Biochemist: The target is a retroviral-type aspartyl protease from the TACK group of archaea, possibly just one domain of it. We start with an 89-residue minibinder.

Target: MGHVHVDAYIKGTKGELKLQNVLVDTGATYTMFSMNLLDEVGAIKTSYTLDLELGDGRKVKAEVYVAAIRIEDREGPAIVATFKDVKQVLGTQTLESLGLKVDPSTGRLEPTRPKGVAYFY

Starting binder: SMDLYIQRQKDLSNLDQKIEALFAYVQIMEGTVPDLKKRMEEFKQLILKAFEEADVVDVELDIPVEVKEGGKSRLVTKTIRARVVRLPN

Predicted starting complex, target first:
Amino acid sequence: MGHVHVDAYIKGTKGELKLQNVLVDTGATYTMFSMNLLDEVGAIKTSYTLDLELGDGRKVKAEVYVAAIRIEDREGPAIVATFKDVKQVLGTQTLESLGLKVDPSTGRLEPTRPKGVAYFY
Amino acid sequence: SMDLYIQRQKDLSNLDQKIEALFAYVQIMEGTVPDLKKRMEEFKQLILKAFEEADVVDVELDIPVEVKEGGKSRLVTKTIRARVVRLPN
């Protein structure tokens, strides 16, 4: 089973950018993007941080932002963690918010519910 | 109007974070919300009051949103709707 990558659009208060070939990491709860990207689109900083343990064993305190994410025809809120030297990935919280999951037989995203509804988890 | 869902509320801190995220998303998609903290608190109180009657509630709040068009701003009313589920703990 190979790695899954998707194109996505990230939007904040300043604008929108297309992200090509973003890694989908089903082992990550939270989407992770660089601070530069979040600042460029004007993602909104939240009042809280997250203590995360990364797949490589590093423990980080991440700042948390909100952005809008669009994958194909689905759009909704994304909770985005950021920290120094972050590896940019789409996490399961964002996929679940959009009603998407990785289909292991095809390596593509599949709907889990009708479009037009975004959930906060 | 904007239809969003808040799912799987476990405790008060999670609800605050989810409401914060919801209003951040509204500001990204629609425009600046005046008196943001007041509006978030109003929405929270609607949810908490609705939970007095049920564990699955639908709430809505009309809020003003500032929209800028060519350097001028005006207030537009948007309706925020949420379905919130209280999980047993």
């Amino acid at each position: 089973m190979g790695h899954v990558h998707v194109d996505a659009y990230i939007k904040g208060t300043k604008g929108e950018l297309k992200l090509q070939n973003v890694l989908v990491d089903t082992g990550a709860t939270y989407t992770m993007f660089s601070m530069n990207l979040l600042d460029e689109v004007g993602a909104i900083k939240t009042s809280y941080t997250l203590d995360l343990e990364l797949g490589d064993g590093r423990k980080v305190k991440a700042e948390v932002y909100v952005a809008a994410i669009r994958i194909e025809d689905r759009e909704g809120p994304a909770i985005v963690a950021t920290f120094k030297d972050v590896k940019q990935v789409l996490g399961t919280q964002t996929l679940e918010s959009l009603g998407l999951k990785v289909d292991p037989s095809t390596g593509r995203l599949e709907p889990t519910r009708p479009k037009g509804v975004a959930y906060f988890y | 109007s904007m239809d969003l869902y808040i799912q799987r509320q476990k405790d008060l801190s999670n609800l605050d974070q989810k409401i914060e995220a919801l209003f951040a998303y509204v500001q990204i998609m629609e425009g600046t919300v005046p008196d943001l903290k007041k509006r978030m608190e109003e929405f929270k109180q609607l949810i908490l009051k609705a939970f007095e009657e049920a564990d699955v509630v639908d709430v809505e709040l009309d809020i003003p949103v500032e929209v800028k068009e060519g350097g001028k701003s005006r207030l537009v009313t948007k309706t925020i709707r949420a379905r919130v589920v209280r999980l047993p703990n």

Where do they meet?

Structural biologist: The binder's first strand pairs with the target's backbone at Ala118 and Phe120. Its first helix covers a largely nonpolar target surface including Ile44, Val66, Ala68 and Pro77. All structures and binding effects here are computed and would need experimental testing. Each variant is compared with the reference, the best design so far.

Biochemist: Binder Lys18 grazes target Phe120 and Tyr121, while Tyr25 rests on target Ala68, Gly76 and Pro77. Briefly: Lys18Trp with Tyr25Val, and binding?

Structural biologist: Predicted to impair it greatly. Trp18 meets target Phe120 and Val25 touches Val66, Pro77 and Phe120, but the binder shifts and its strand loses two backbone hydrogen bonds. Valine may be too short to replace the ring.

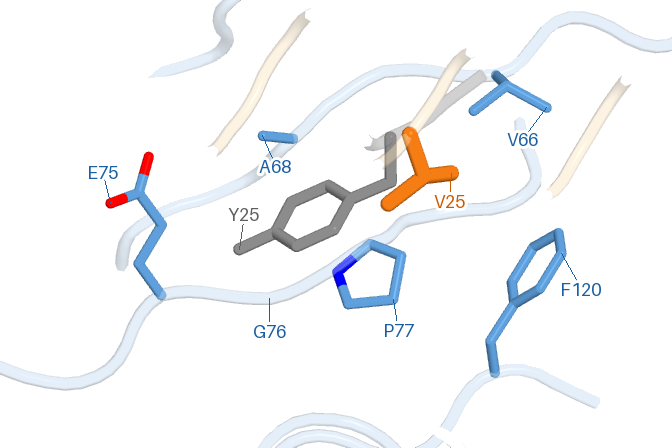
Tyr25Val near target Val66, Ala68, Gly76 and Pro77, with the old side chain gray, the new orange and target residues blue. Throughout, dashed lines are the polar contacts of just the one model drawn; only those that persist from model to model count as bonds in the text.

Biochemist: Binder Gln17 touches target Tyr48, and Ile28 nestles among target Lys11, Gly12, Ile44, Val66 and Ala67. Verdict on Gln17Leu with Ile28Asp?

Structural biologist: Highly detrimental, by prediction. No reliable binding arrangement emerges. Burying a carboxylate in that greasy niche would be costly, though Leu17 could also contribute.

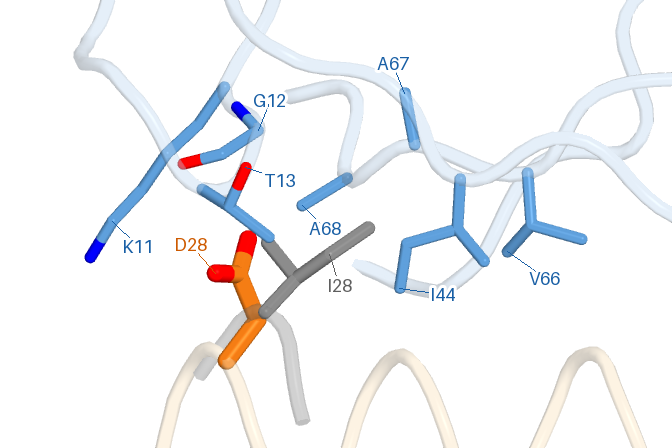
Ile28Asp with target Lys11, Gly12, Ile44, Val66 and Ala67.

Biochemist: Would Gln17Val with Tyr25Gln, changing the contacts with target Tyr48 and the Pro77 patch, outcompete the reference?

Structural biologist: No, it is expected to lose badly. The binder sits differently. Val17 still touches target Tyr48, but Gln25 keeps only Gly76 and Pro77, suggesting that an amide covers this patch poorly.

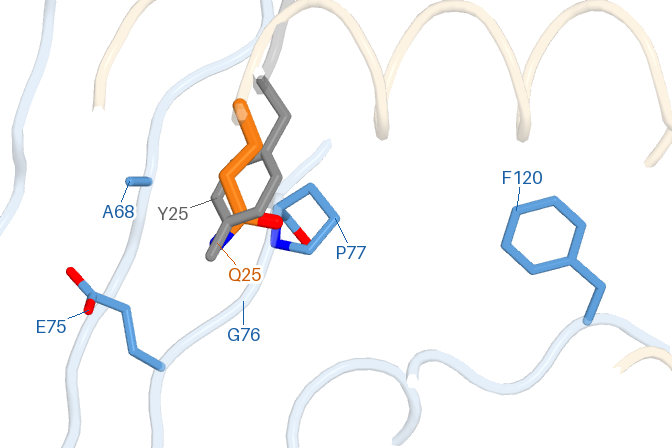
Tyr25Gln with target Ala68, Gly76 and Pro77.

Biochemist: Binder Ala24 lies against target Ile44 and Val66, next to Tyr25 on its patch. Explain what Ala24Met with Tyr25Glu does.

Structural biologist: It impairs modelled binding. Met24 adds target Thr46, and Glu25 keeps the tyrosine's partners but approaches target Glu75, probably causing repulsion. The binder shifts, losing a strand hydrogen bond.

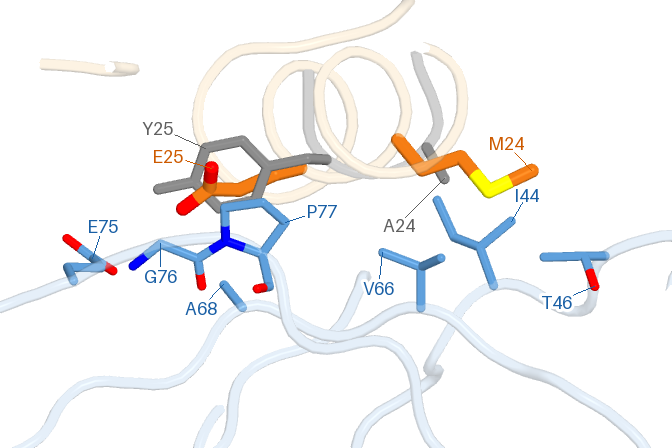
Tyr25Glu and Ala24Met with target Ile44, Thr46, Val66, Glu75 and Pro77.

Biochemist: With Ala24Asp and Tyr25Ile at those same contacts, would the binder lose grip?

Structural biologist: Yes, its predicted grip loosens drastically, with no dependable placement on the target. A charge against target Ile44 and Val66, or the missing ring, could be responsible.

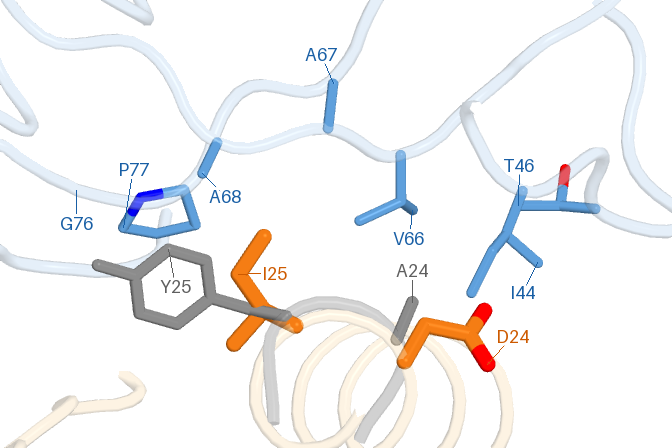
Tyr25Ile and Ala24Asp with target Ile44, Val66, Ala68 and Pro77.

Biochemist: Binder Ile6 brushes target Phe120, and Ile28 fills the niche by target Val66. What do Ile6Val and Ile28Tyr do to the strength of the complex?

Structural biologist: They are computed to weaken it severely. Val6 has no steady contact, and Tyr28 touches only target Thr13 and Ile44 as the binder shifts. The ring seems too bulky for the niche.

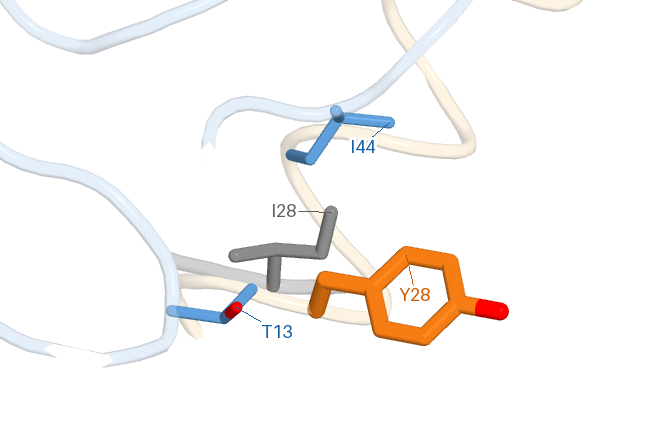
Ile28Tyr with target Thr13 and Ile44, the old binder overlaid on the new pose.

Biochemist: Binder Gln17 meets target Tyr48, and Ala21 meets target Phe120. Briefly: Gln17Lys with Ala21Arg?

Structural biologist: No appreciable predicted effect, so the reference stays. Lys17 keeps its contact. Arg21 reaches target Val66 and Ile79 and hydrogen-bonds to Tyr48 and the Tyr121 backbone. Stripping water from its charge may offset those gains.

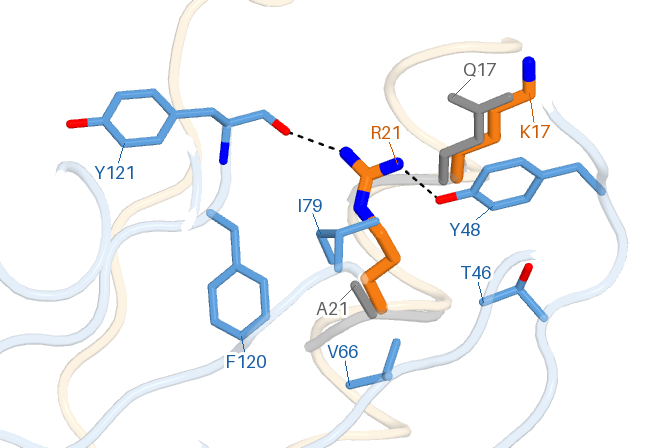
Ala21Arg and Gln17Lys with target Tyr48, Val66, Ile79, Phe120 and Tyr121.

Biochemist: Binder Leu22 leans on target Phe120, and Tyr25 on the Pro77 patch. Verdict on Leu22Lys with Tyr25Trp?

Structural biologist: Detrimental in the prediction. Both keep their partners, but the binder shifts and its Gln7 leaves target Tyr119 and Tyr121. The larger ring, or a charge beside Phe120, may disturb the fit.

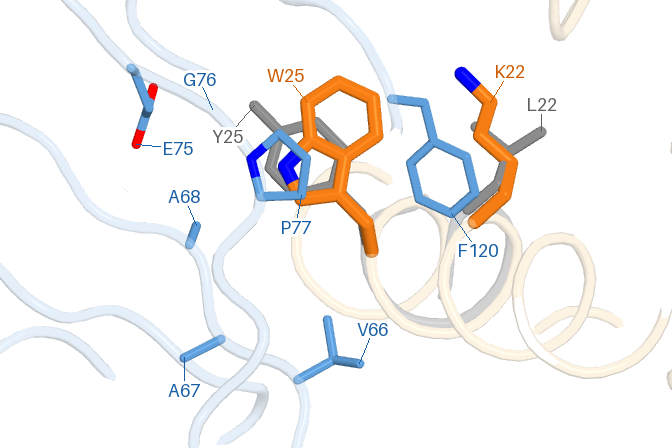
Tyr25Trp and Leu22Lys with target Ala68, Gly76, Pro77 and Phe120.

Biochemist: Binder Glu20 touches target Thr46 and hydrogen-bonds to Ser47's side chain and backbone; Ile6 skims target Phe120. Would Ile6Val with Glu20His outcompete the reference?

Structural biologist: No, the prediction is that it would lose. Val6 contacts target Phe120 and His20 lies against Thr46 and Tyr48, but both bonds to Ser47 disappear. Histidine presumably cannot mimic the carboxylate as an acceptor.

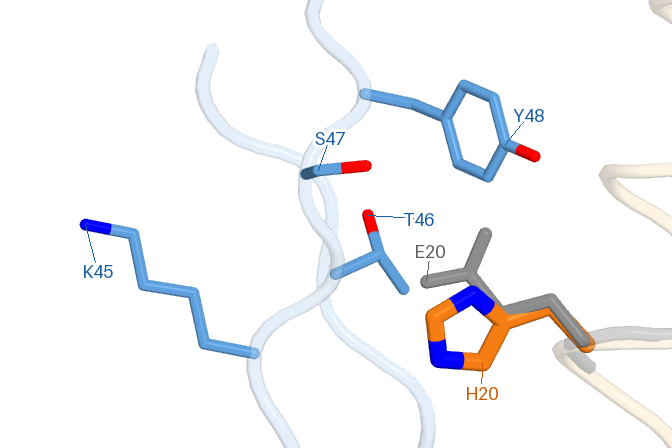
Glu20His with target Thr46, Ser47 and Tyr48.

Biochemist: Binder Leu22 touches target Phe120, whereas Glu30 has no steady partner. Explain what Leu22Val with Glu30Leu does.

Structural biologist: It enhances predicted binding and becomes the reference. Val22 keeps target Phe120, and Leu30 makes no lasting contact. Binder Asp3 gains a backbone hydrogen bond to target Ala118, Ile6 settles onto Phe120 and Tyr25 reaches Ala118, though some other strand contacts go. The smaller valine may let its neighbors settle, but neither mutation is tested alone.

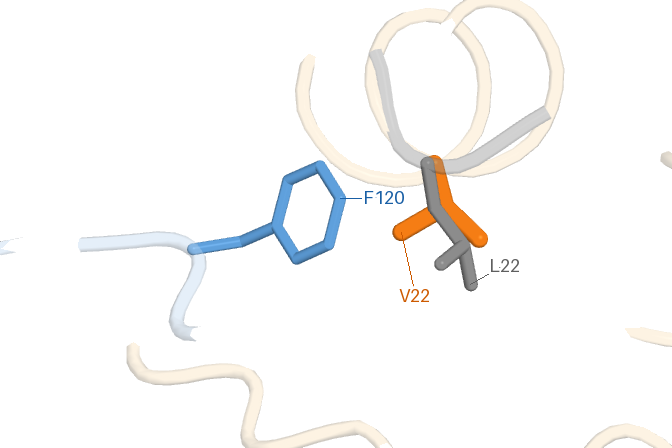
Leu22Val with target Phe120.

Biochemist: Binder Ile6 and Ala21 now both press on target Phe120. Would Ile6Thr with Ala21Gly lose grip?

Structural biologist: Yes, the modelled grip loosens. Both new residues only graze the target, and two strand hydrogen bonds go. Less nonpolar cover for Phe120 is a likely cause, and glycine also tends to destabilize helices.

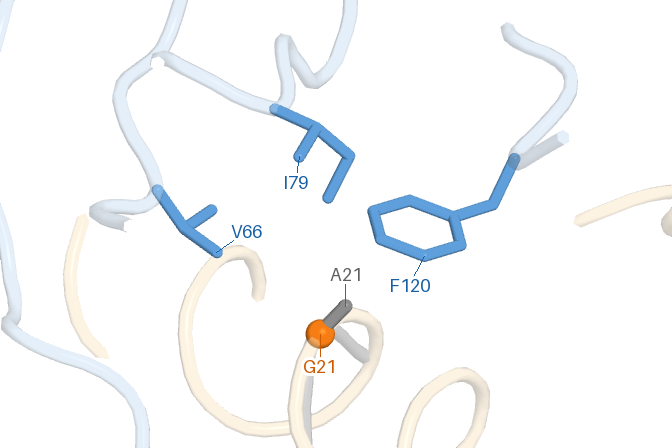
Ala21Gly with target Val66, Ile79 and Phe120.

Biochemist: Binder Ala24 faces target Ile44 and Val66, while Tyr25 now spans target Ala68, Gly76, Pro77, Ala118 and Phe120. What do Ala24Arg and Tyr25Thr do to the complex?

Structural biologist: They weaken it sharply, by prediction. Arg24 keeps its partners, but Thr25 retains only target Pro77, and binder Glu20 loses its bonds to target Ser47. Threonine probably leaves much of the patch uncovered.

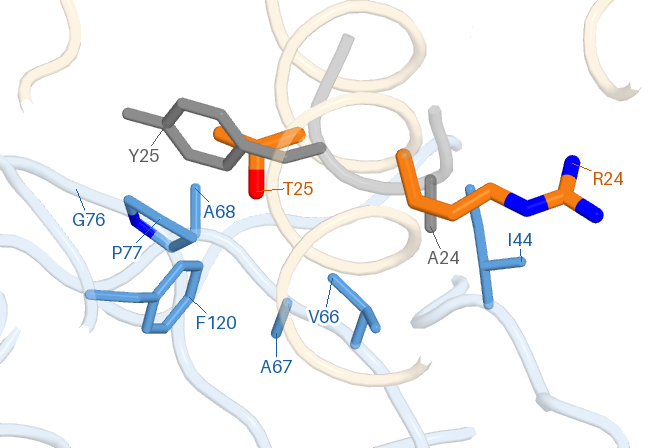
Tyr25Thr and Ala24Arg with target Ile44, Val66, Ala68 and Pro77.

Biochemist: Binder Gln7 pairs with target Phe120's backbone and touches Tyr121; Arg39, in the second helix, has no steady contact. Briefly: Gln7Glu with Arg39Trp?

Structural biologist: Essentially no computed effect, and neither is kept. Glu7 preserves both interactions, as backbone pairing needs no particular side chain, and Trp39 finds no regular partner.

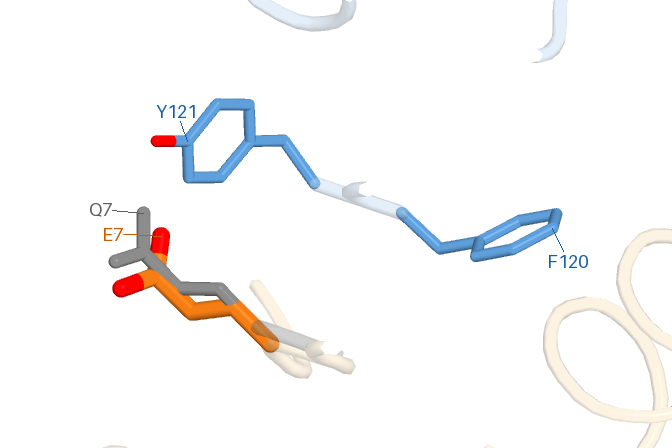
Gln7Glu with target Phe120 and Tyr121.

Biochemist: Binder Arg8 initially touched target Tyr121 but has no steady contact in this reference. Verdict on Arg8Phe with Gln7Glu, again at the strand pairing?

Structural biologist: Beneficial in the prediction, so this becomes the reference. Glu7 holds the same contacts and Phe8 makes no stable ones, so the contacts don't explain the gain. The previous variant hints that Phe8 matters, though it is never tested alone.

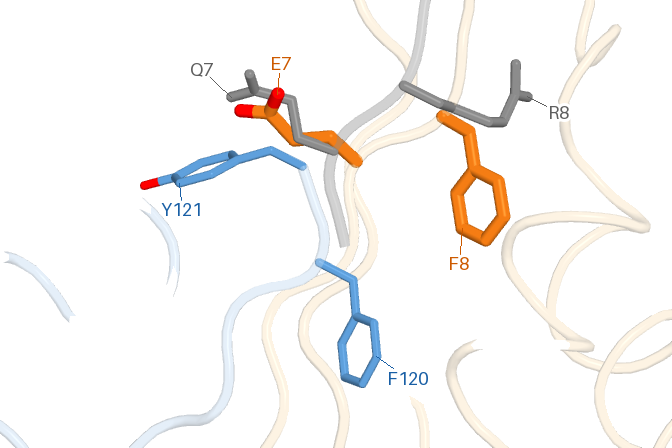
Gln7Glu and Arg8Phe with target Phe120 and Tyr121.

Biochemist: Binder Ile6 still meets target Phe120, and Tyr25 its broad patch. Would Ile6Ser with Tyr25Gln outcompete the reference?

Structural biologist: No, it is expected to fall far behind. Ser6 scarcely reaches target Phe120, Gln25 keeps only Pro77, and binder Asp3 loses its backbone bond. Both polar replacements seem to sacrifice nonpolar packing.

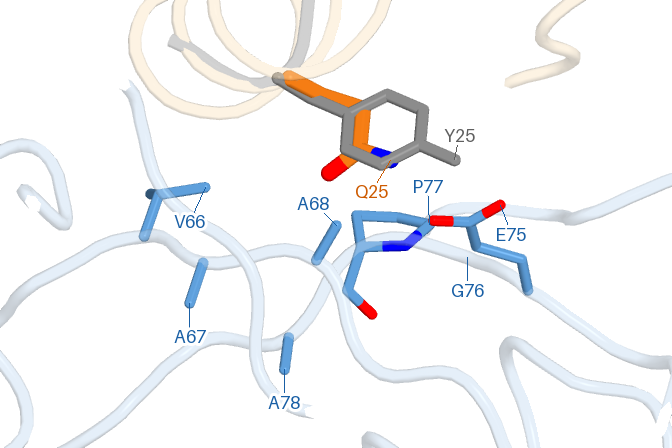
Tyr25Gln with target Ala68, Gly76 and Pro77.

Biochemist: Binder Ala21 rests on target Phe120, and Gln27 brushes target Thr13 and Ile44. Explain what Ala21Glu with Gln27Val does.

Structural biologist: It leaves predicted binding about unchanged, so the reference stands. Glu21 hydrogen-bonds to target Tyr48 and adds Val66 and Ile79, while Val27 meets Ile44. As with arginine, partly burying a charge may cancel the gains.

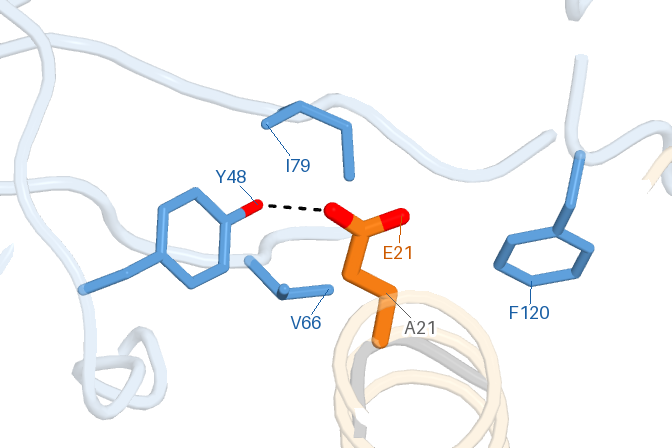
Ala21Glu with target Tyr48, Val66, Ile79 and Phe120.

Biochemist: Which design comes out best overall?

Structural biologist: The one carrying Gln7Glu, Arg8Phe, Leu22Val and Glu30Leu. It is predicted to bind far better than the start, with a confidently modelled interface.

Final binder: SMDLYIEFQKDLSNLDQKIEAVFAYVQIMLGTVPDLKKRMEEFKQLILKAFEEADVVDVELDIPVEVKEGGKSRLVTKTIRARVVRLPN

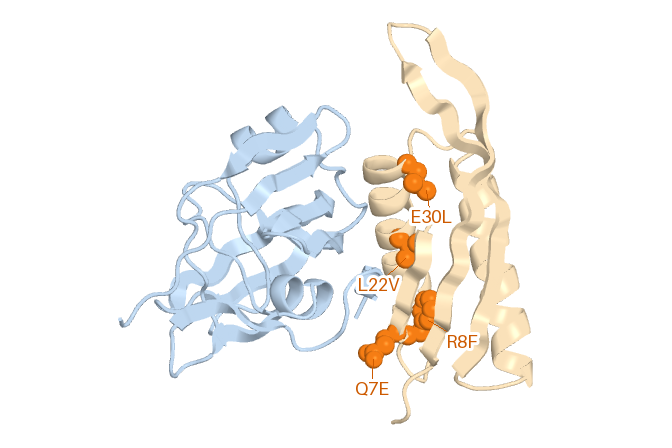
The final complex, target pale blue and binder pale orange, with side chains that differ from the start as orange spheres.

Biochemist: So what does this target want?

Structural biologist: The predictions favor a strand whose residues 3, 5 and 7 pair with the backbone of target Ala118 and Phe120, with nonpolar binder residues Ile6, Ala21 and Val22 around the Phe120 ring. On the helix, they favor Tyr25 across the target's Pro77 patch, Ile28 in the niche by Ile44 and Val66, a small Ala24 beside it, and Glu20 accepting hydrogen bonds from target Ser47.

They argue against replacing binder Tyr25, putting charge or bulk at 24 or 28, and using small polar residues at 6. Position 21 accommodates long charged side chains without evident gain. Since mutations come in pairs, these individual preferences remain inferences.